User: The site I want to bind has two faces that ask for opposite chemistry. One is a helix lined with leucine, valine and alanine, which wants oily partners. The other is a set of strands and loops studded with arginine, which attracts acids and repels bases. It belongs to the Coenzyme Q-binding protein COQ10 START domain-containing protein, from Bacteria. My starting point is an 81-residue minibinder.
Target sequence: MARRMRVHRLEQEAIVERPLPEVFAFFARAHNLERITPPWVRFQVLTREPVRMAPGALIEYRLRLHGLPLRWLTRIEEWDEGRAFVDRQLRGPYRLWHHRHEFEAVGRGTRVRDVVHYALPLGPLGELARLVLVRRDLDRIFSYRRDAVERLMRPAL
Starting binder sequence: STRALYDALLPLVRALAEDENDRIAAPRIARGLLLVASGEAPFLSRDDIEDIFRNGRPRNDPGQDYDEDDATPENLRRASR
How should I read the answers you give me?

Expert: As predictions. The structures are modelled, and each better or worse comes from computed interface scores, not from measured affinity. Each variant is compared with the current lead, which at the outset is your starting design. I mark the protein's own residues as "target"; the rest are the binder's.

User: Could I24P together with E18V boost the binder's avidity for the target? I24 sits on helix 2 against target R91, G92 and P93, and E18, in the loop before it, forms a salt bridge with target R3.

Expert: No, the pair is predicted to weaken binding, and by a lot. The starting design stays the lead. The model no longer settles on one docked arrangement, so there are no new contacts to read. Proline disrupts helix hydrogen bonding, which may be the main harm, though E18V changed too.

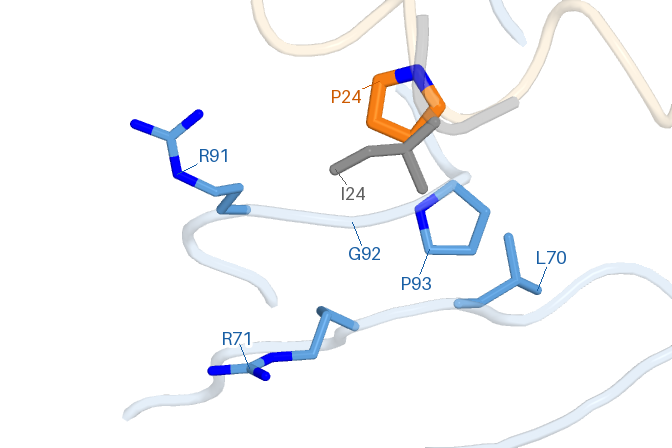
I24P beside target R91, G92 and P93, with the old side chain in gray, the new one in orange and the target's residues in blue. Dashes in these pictures mark polar contacts in a single prediction; the text goes by what most predictions agree on, which may be fewer bonds.

User: Can you tell me whether binding gets worse or better with the E20Y and R31Y variant? Both are on helix 2: E20 lies against target R91, and R31 against target H66 and L133.

Expert: Worse, most likely, and again by a wide margin, so the lead is unchanged. This variant also lacks a dependable predicted pose. Two bulky rings may fit poorly where flexible charged chains were, but the prediction can't say which change matters.

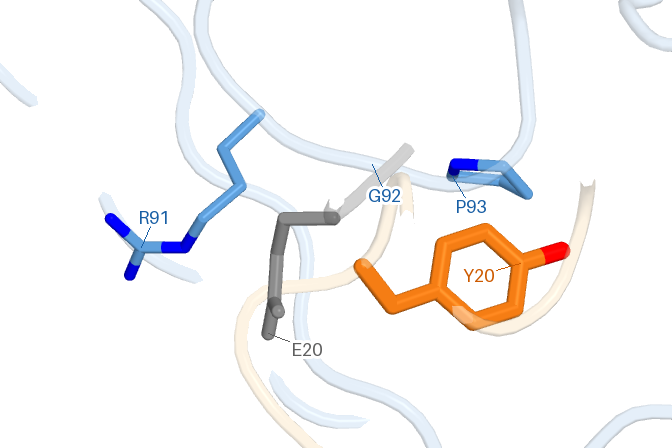
E20Y laid onto the earlier design's pose, near target R91, G92 and P93.

User: Before I put R28Y and R57H on the order sheet, tell me: do they hurt binding? R28 packs on target L65 and V134, hydrogen-bonds to target Y94 and pairs with the acid D137 of the target. R57 is in a loop, pressed against target R6, another positive charge.

Expert: No, they're predicted to help, plainly. Both changes are carried forward in a new lead. Y28 keeps L65 and V134, adds target L133, and holds D137 by a hydrogen bond. H57 still packs on target R6 and now hydrogen-bonds to it. Easing the clash of like charges at 57 is a plausible reason, though the two changes came together.

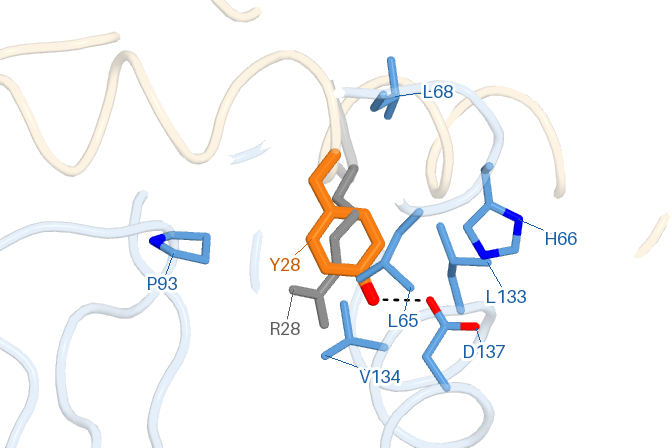
R28Y among target L65, L133, V134 and D137.

User: Could Y28H, F43Q and D61S boost avidity? Y28 has the contacts you just described. F43 packs on target L131 and V132. D61 forms salt bridges with target R6 and R130, and its backbone also bonds to R6.

Expert: No, together they are predicted to weaken binding, so the current lead stands. H28 shifts to target L68 and L70 and loses the D137 bond. Q43 hardly meets the oily pair. S61 keeps only its backbone bond. Losing an acid between two arginines probably costs something, but three changes share the blame.

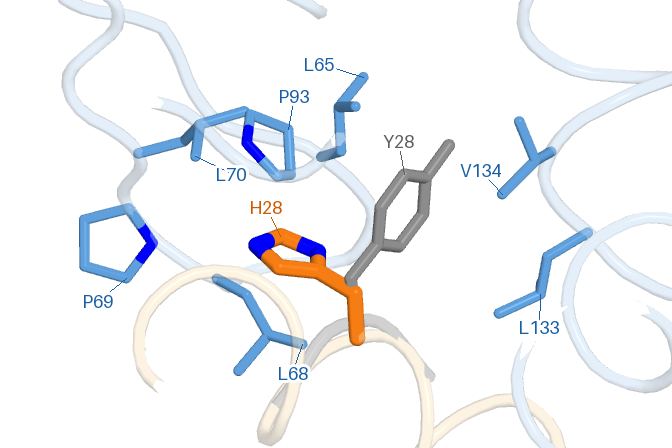
Y28H near target L65, L68, L70, L133 and V134.

User: Does binding get worse or better with D65V and P73D? D65 is on the binder's strand, salt-bridged to target R4 and R6. P73, at the start of helix 4, comes only loosely near target R88.

Expert: Better, most likely, by a clear step, and both changes join the lead. V65 still packs on target R4 but gives up both charge pairs. D73 gains a salt bridge with target R88 and a hydrogen bond to target H98, despite sitting near the acids E77 and E78 of the target. The new acid-arginine pair may outweigh the lost ones; the contacts can't separate the two changes.

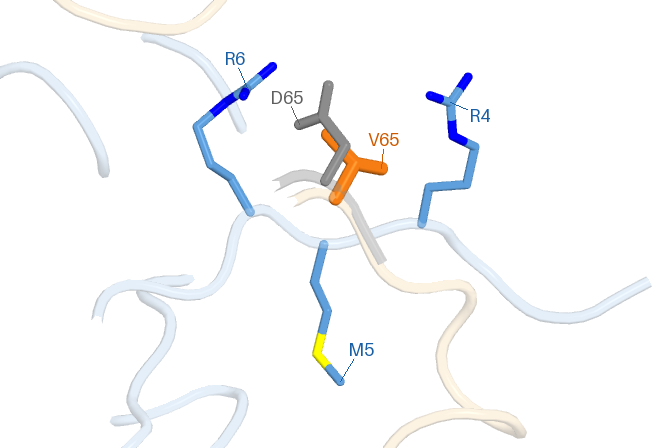
D65V on the binder's strand, beside target R4, M5 and R6.

User: Before D19Y, H57Y and P58S go on the order sheet: do they hurt binding? D19 pairs with target R3, H57 packs on target R6, and P58 packs on target E127 and L131.

Expert: No, the variant is predicted to be essentially neutral, so the lead isn't replaced. Y19 packs on target R3 without the charge pair, Y57 still covers R6, and S58 keeps L131 but not E127. Most of the local packing survives, which may be why little changes.

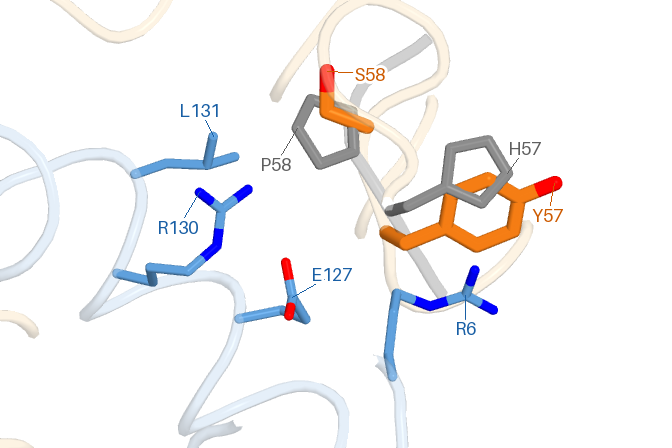
H57Y and P58S near target R6, E127, R130 and L131.

User: Could Y6H with E68Y boost avidity? Y6, on helix 1, only grazes target L68. E68 pairs backbone to backbone with target R3.

Expert: No, the variant is predicted to bind less well, and the lead holds. H6 has no lasting contact with the target. Y68 keeps the backbone pairing and even adds packing on target R3 and M5, so the contacts don't explain the drop. Removing a negative charge from an arginine-rich stretch is one possible cause.

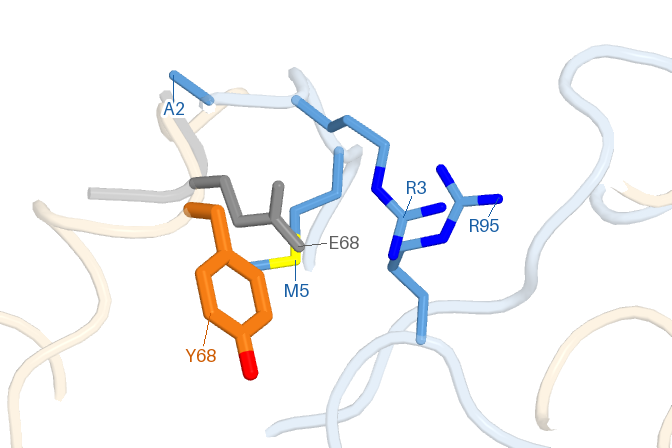
E68Y beside target R3, M5 and R95.

User: Is binding worse or better with E20H, Q64L and V65A? E20 now forms a salt bridge with target R91, Q64 pairs backbone to backbone with target V7, and V65 packs on target R4.

Expert: Most likely neither, so the current lead remains. H20 swaps the salt bridge for a hydrogen bond to the same arginine. L64 keeps its pairing with V7, as it can, since that bond doesn't use the side chain. A65 makes only slight contact with target M5 and R6.

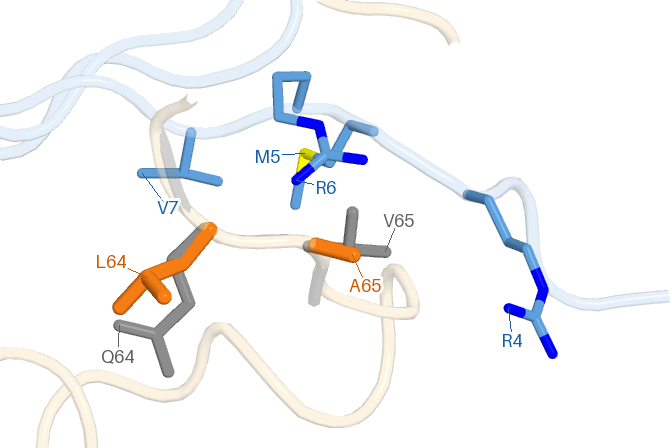
Q64L and V65A along target R4, M5, R6 and V7.

User: Before I order V13L, G32D and I49W: do they hurt? V13 is only near target L122, I49 only near target L128, and G32, on helix 2, lies close to target A129, V132 and L133 without really packing.

Expert: Yes, predicted binding suffers badly, and the lead stays. Yet contacts appear: L13 on target L122, W49 on target L128, and D32 on A129 and L133 with a hydrogen bond to target H66. Contact alone doesn't explain this result. A charged aspartate set against oily side chains is a likely problem, but the other two changes can't be cleared.

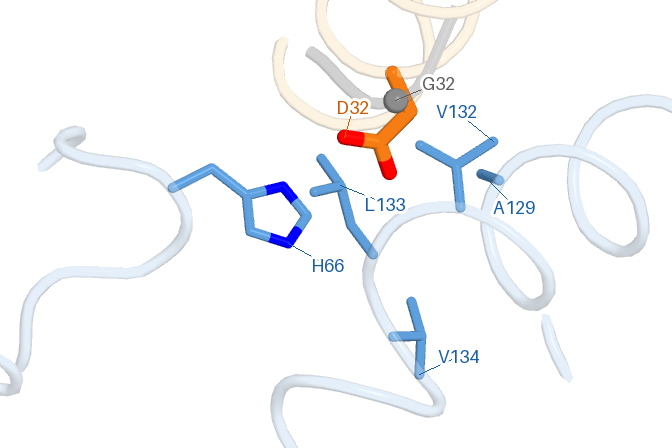
G32D near target H66, A129, V132 and L133.

User: Could N21Y and I52R boost avidity? The N21 side chain hydrogen-bonds to the backbone of target L90 and G92. I52, on helix 3, packs on target P124, E127 and L128.

Expert: No, they are predicted to weaken binding severely. Neither is kept. Y21 loses both backbone bonds and rests on target R95 instead, while R52 finds no stable partner. A charged arginine is a poor replacement for isoleucine on an oily patch, though N21Y may contribute as much.

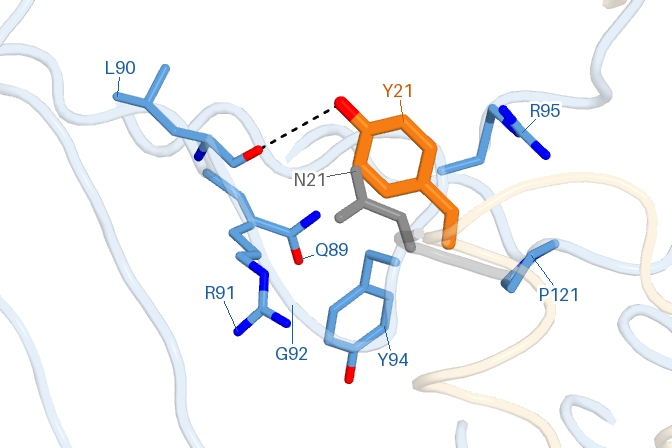
N21Y near target L90, G92 and R95.

User: Does I29A with G63D make binding worse or better? I29 is deep in the helix 2 contact, touching target P121, L122, L125, G126 and A129. G63 is a loop residue close to target V7 and H8.

Expert: Worse, most likely, so the lead is unchanged. A29 reaches only target L125. D63 gains a salt bridge with target R6 and a hydrogen bond to target H8, yet the variant still falls. The simplest inference is that alanine is too small to fill isoleucine's place.

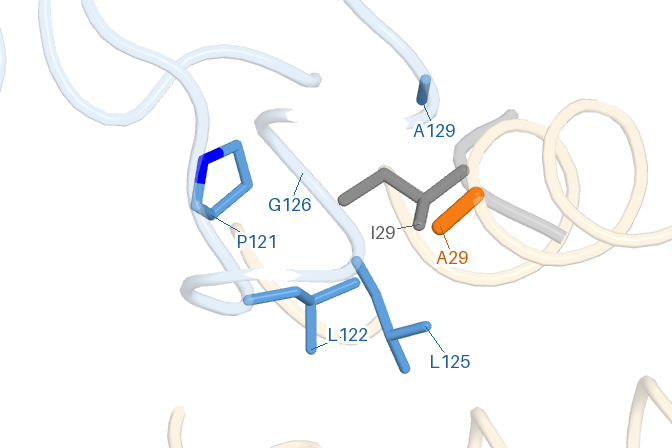
I29A facing target P121, L122, L125, G126 and A129.

User: Before E18D and R81S go on the order sheet, do they hurt? E18 pairs with target R3, and the backbone of R81, the last residue, bonds to target R9.

Expert: No, the prediction is essentially neutral, and the lead stays as it is. D18 no longer holds target R3, and S81 only skims target R9 and R113. Both original contacts probably contributed little.

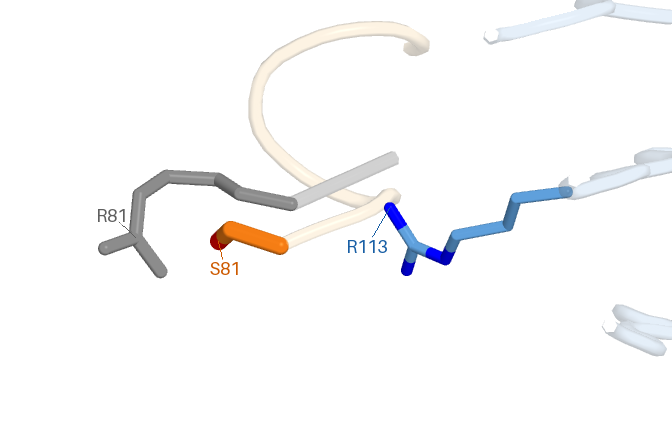
R81S at the end of the binder, near target R113.

User: Could P58Q plus D69N boost avidity? P58 packs on target E127 and L131; D69 is a loop residue just within reach of target A2.

Expert: No, binding is predicted to stay level, so neither change is adopted. Q58 keeps target L131 and drops E127, much as serine did there. N69 is as loosely placed as D69 was. Position 58 seems forgiving as long as L131 stays covered.

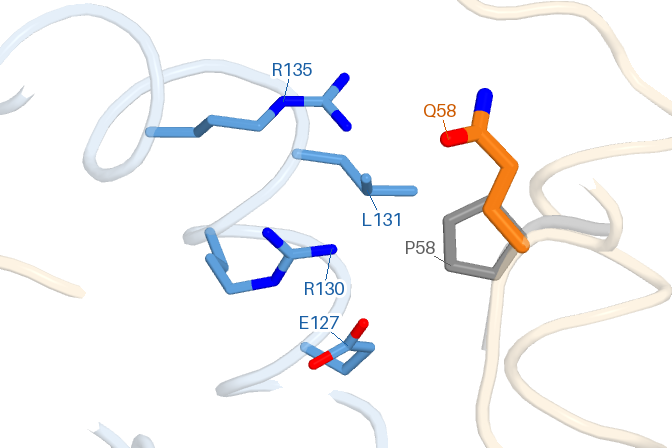
P58Q near target E127, R130 and L131.

User: Worse or better with P27V and R77Q? P27 packs on target L68. R77, on helix 4, pairs with target E78 but also lies against target R100, a like charge.

Expert: Most likely neither, and the lead carries on. V27 still packs on target L68. Q77 stays on target R100 and gives up the E78 pair. Losing an attraction and a repulsion together may roughly cancel.

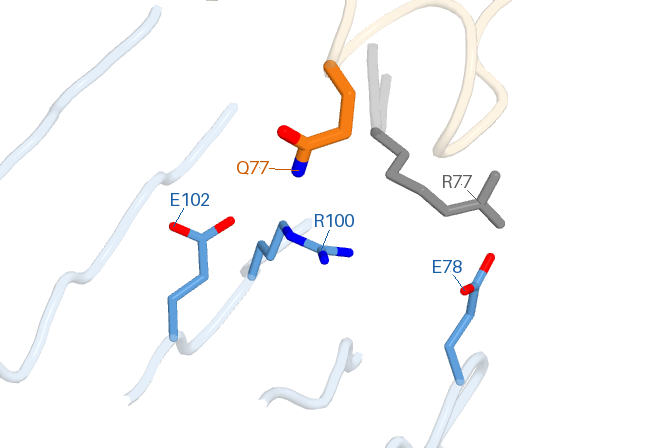
R77Q between target E78 and R100.

User: Before I order L44A and G56N: do they hurt? L44 packs on target L128, L131 and V132, and the backbone of G56 bonds to target R6.

Expert: Yes, predicted binding suffers, so the lead is kept. A44 holds only target L131, while N56 keeps its backbone bond. The smaller side chain at 44 is the likelier cause, given what it stops touching.

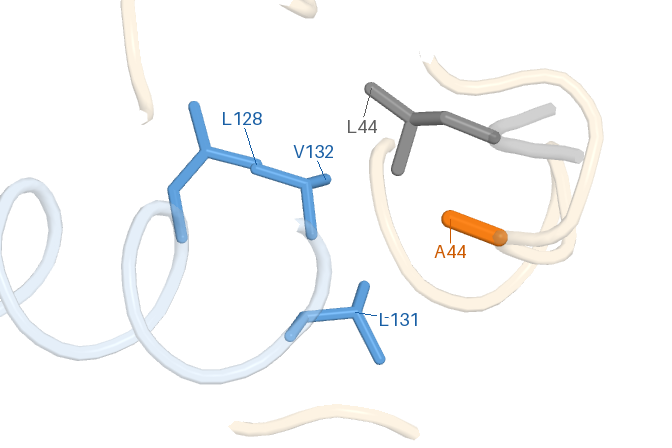
L44A against target L128, L131 and V132.

User: Could I24M, G56K and S80R boost avidity? I24 packs on target R91, G92 and P93. G56 has its backbone bond to target R6. The backbone of S80 bonds to target R9 and R113, and S80 also packs on target V115.

Expert: No, the three together are predicted to weaken binding, and the lead survives. M24 leaves target P93 and touches R71 instead. K56 is barely in contact with R6, and R80 with nothing for long. Adding two positive charges close to target arginines is a reasonable suspect, but the methionine could share the fault.

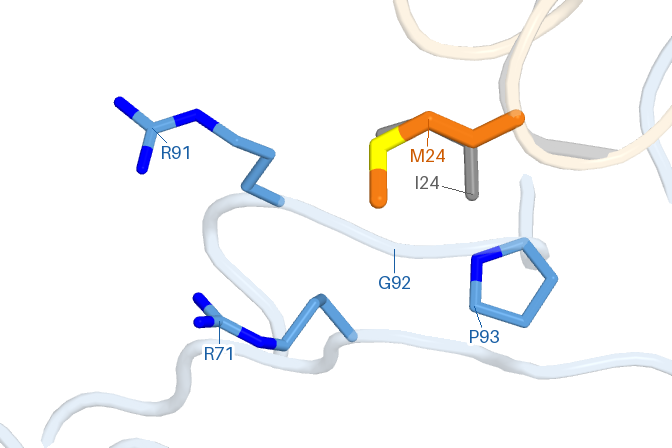
I24M near target R71, R91, G92 and P93.

User: Does binding get worse or better with R31L, P58V and L76F? R31 packs on target H66, L68 and L133, P58 on target E127 and L131, and L76, on helix 4, on target L96, H98 and H117.

Expert: Better, most likely, and plainly so. All three changes enter the new lead. L31 keeps target H66 and L133, V58 keeps L131, and F76 keeps its three partners and adds target V7. The larger ring at 76 may fill more of that pocket, but no variant tests it alone.

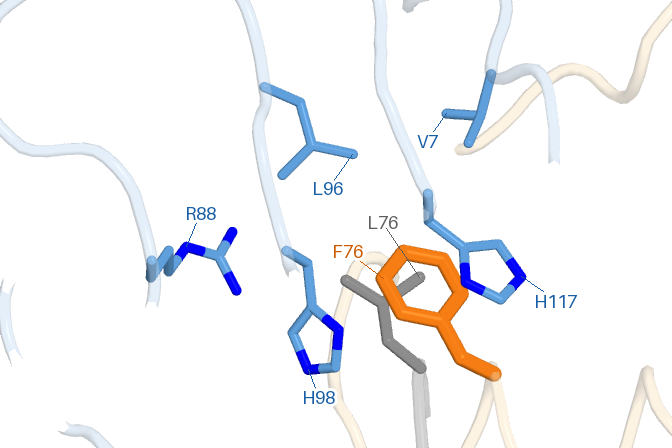
L76F among target V7, L96, H98 and H117.

User: Before H57R and D61Y go on the order sheet, do they hurt? H57 packs on target R6, and D61 forms salt bridges with target R130 and R135.

Expert: Yes, predicted binding suffers, and the lead is not replaced. R57 again sets a positive charge against target R6, and Y61 only brushes target H8 and R130. Both changes make the charge balance worse beside arginines, which fits the result.

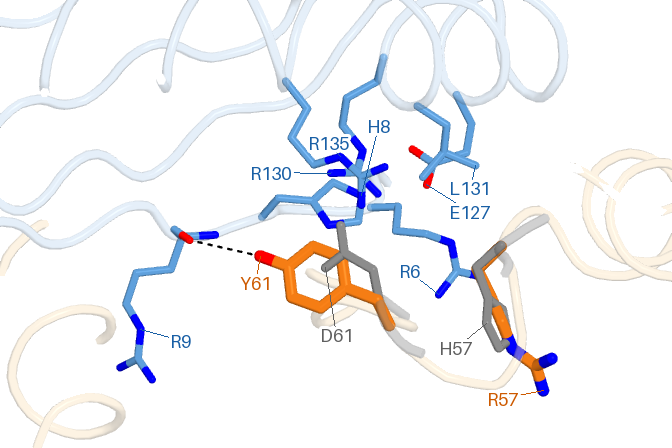
H57R and D61Y near target R6, H8, R130 and R135.

User: Which design is the best overall, then?

Expert: The current lead, which carries R28Y, R31L, R57H, P58V, D65V, P73D and L76F. It is predicted to be far better than the starting design, with a confident modelled interface.
Best binder sequence: STRALYDALLPLVRALAEDENDRIAAPYIALGLLLVASGEAPFLSRDDIEDIFRNGHVRNDPGQVYDEDDATDENFRRASR

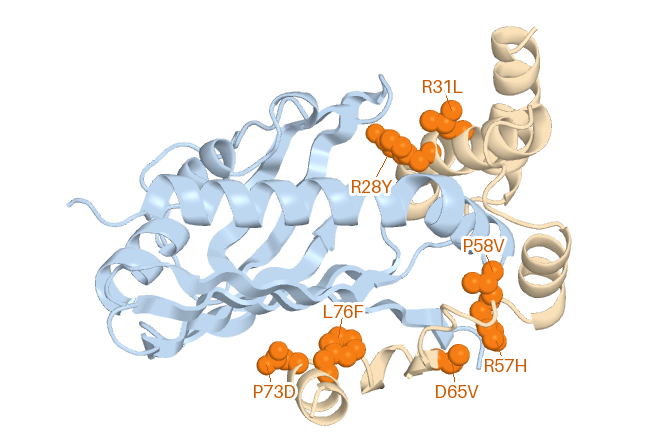
The whole complex, with the target in pale blue, the binder in pale orange and the side chains that differ from the start as orange spheres.

User: What does this target want from a binder?

Expert: The predictions favor an oily core with acids placed around it. Along helix 2, I24 and I29 should stay bulky, nonpolar and compatible with a helix: proline and methionine at 24, and alanine at 29, all came in variants that fell. L44 looks the same, since alanine there gave up most of its contact with the target helix. F43 and I52 probably belong with them, though their polar or charged replacements were tried only alongside other changes.

Next to the arginines, keep D61 acidic: serine and tyrosine both appeared in weaker predictions. D73 suits its place near target R88, R100 and H98. Position 57 accepts histidine or tyrosine, but arginine is best avoided. N21 is worth keeping for its bonds to the target's backbone, with the caution that its one replacement came with I52R.

Aromatic rings at 28 and 76 and leucine at 31 are all in the best design, but none was isolated. Position 58 tolerates several side chains, with valine in the lead. Positions 18, 20, 27, 64, 65, 69, 77 and 81 each accepted at least one swap at little predicted cost, so they are places to tune other properties. That isn't a blank check: valine at 18 and tyrosine at 20 were both in variants that failed badly in the predictions.

Avoid new positive charge near target R6 and R9, probably an acid at 32, and small or polar side chains facing the target's leucines. More contacts don't guarantee a better prediction, as the variants with G32D and E68Y show. Whether any of these designs truly binds is still unknown.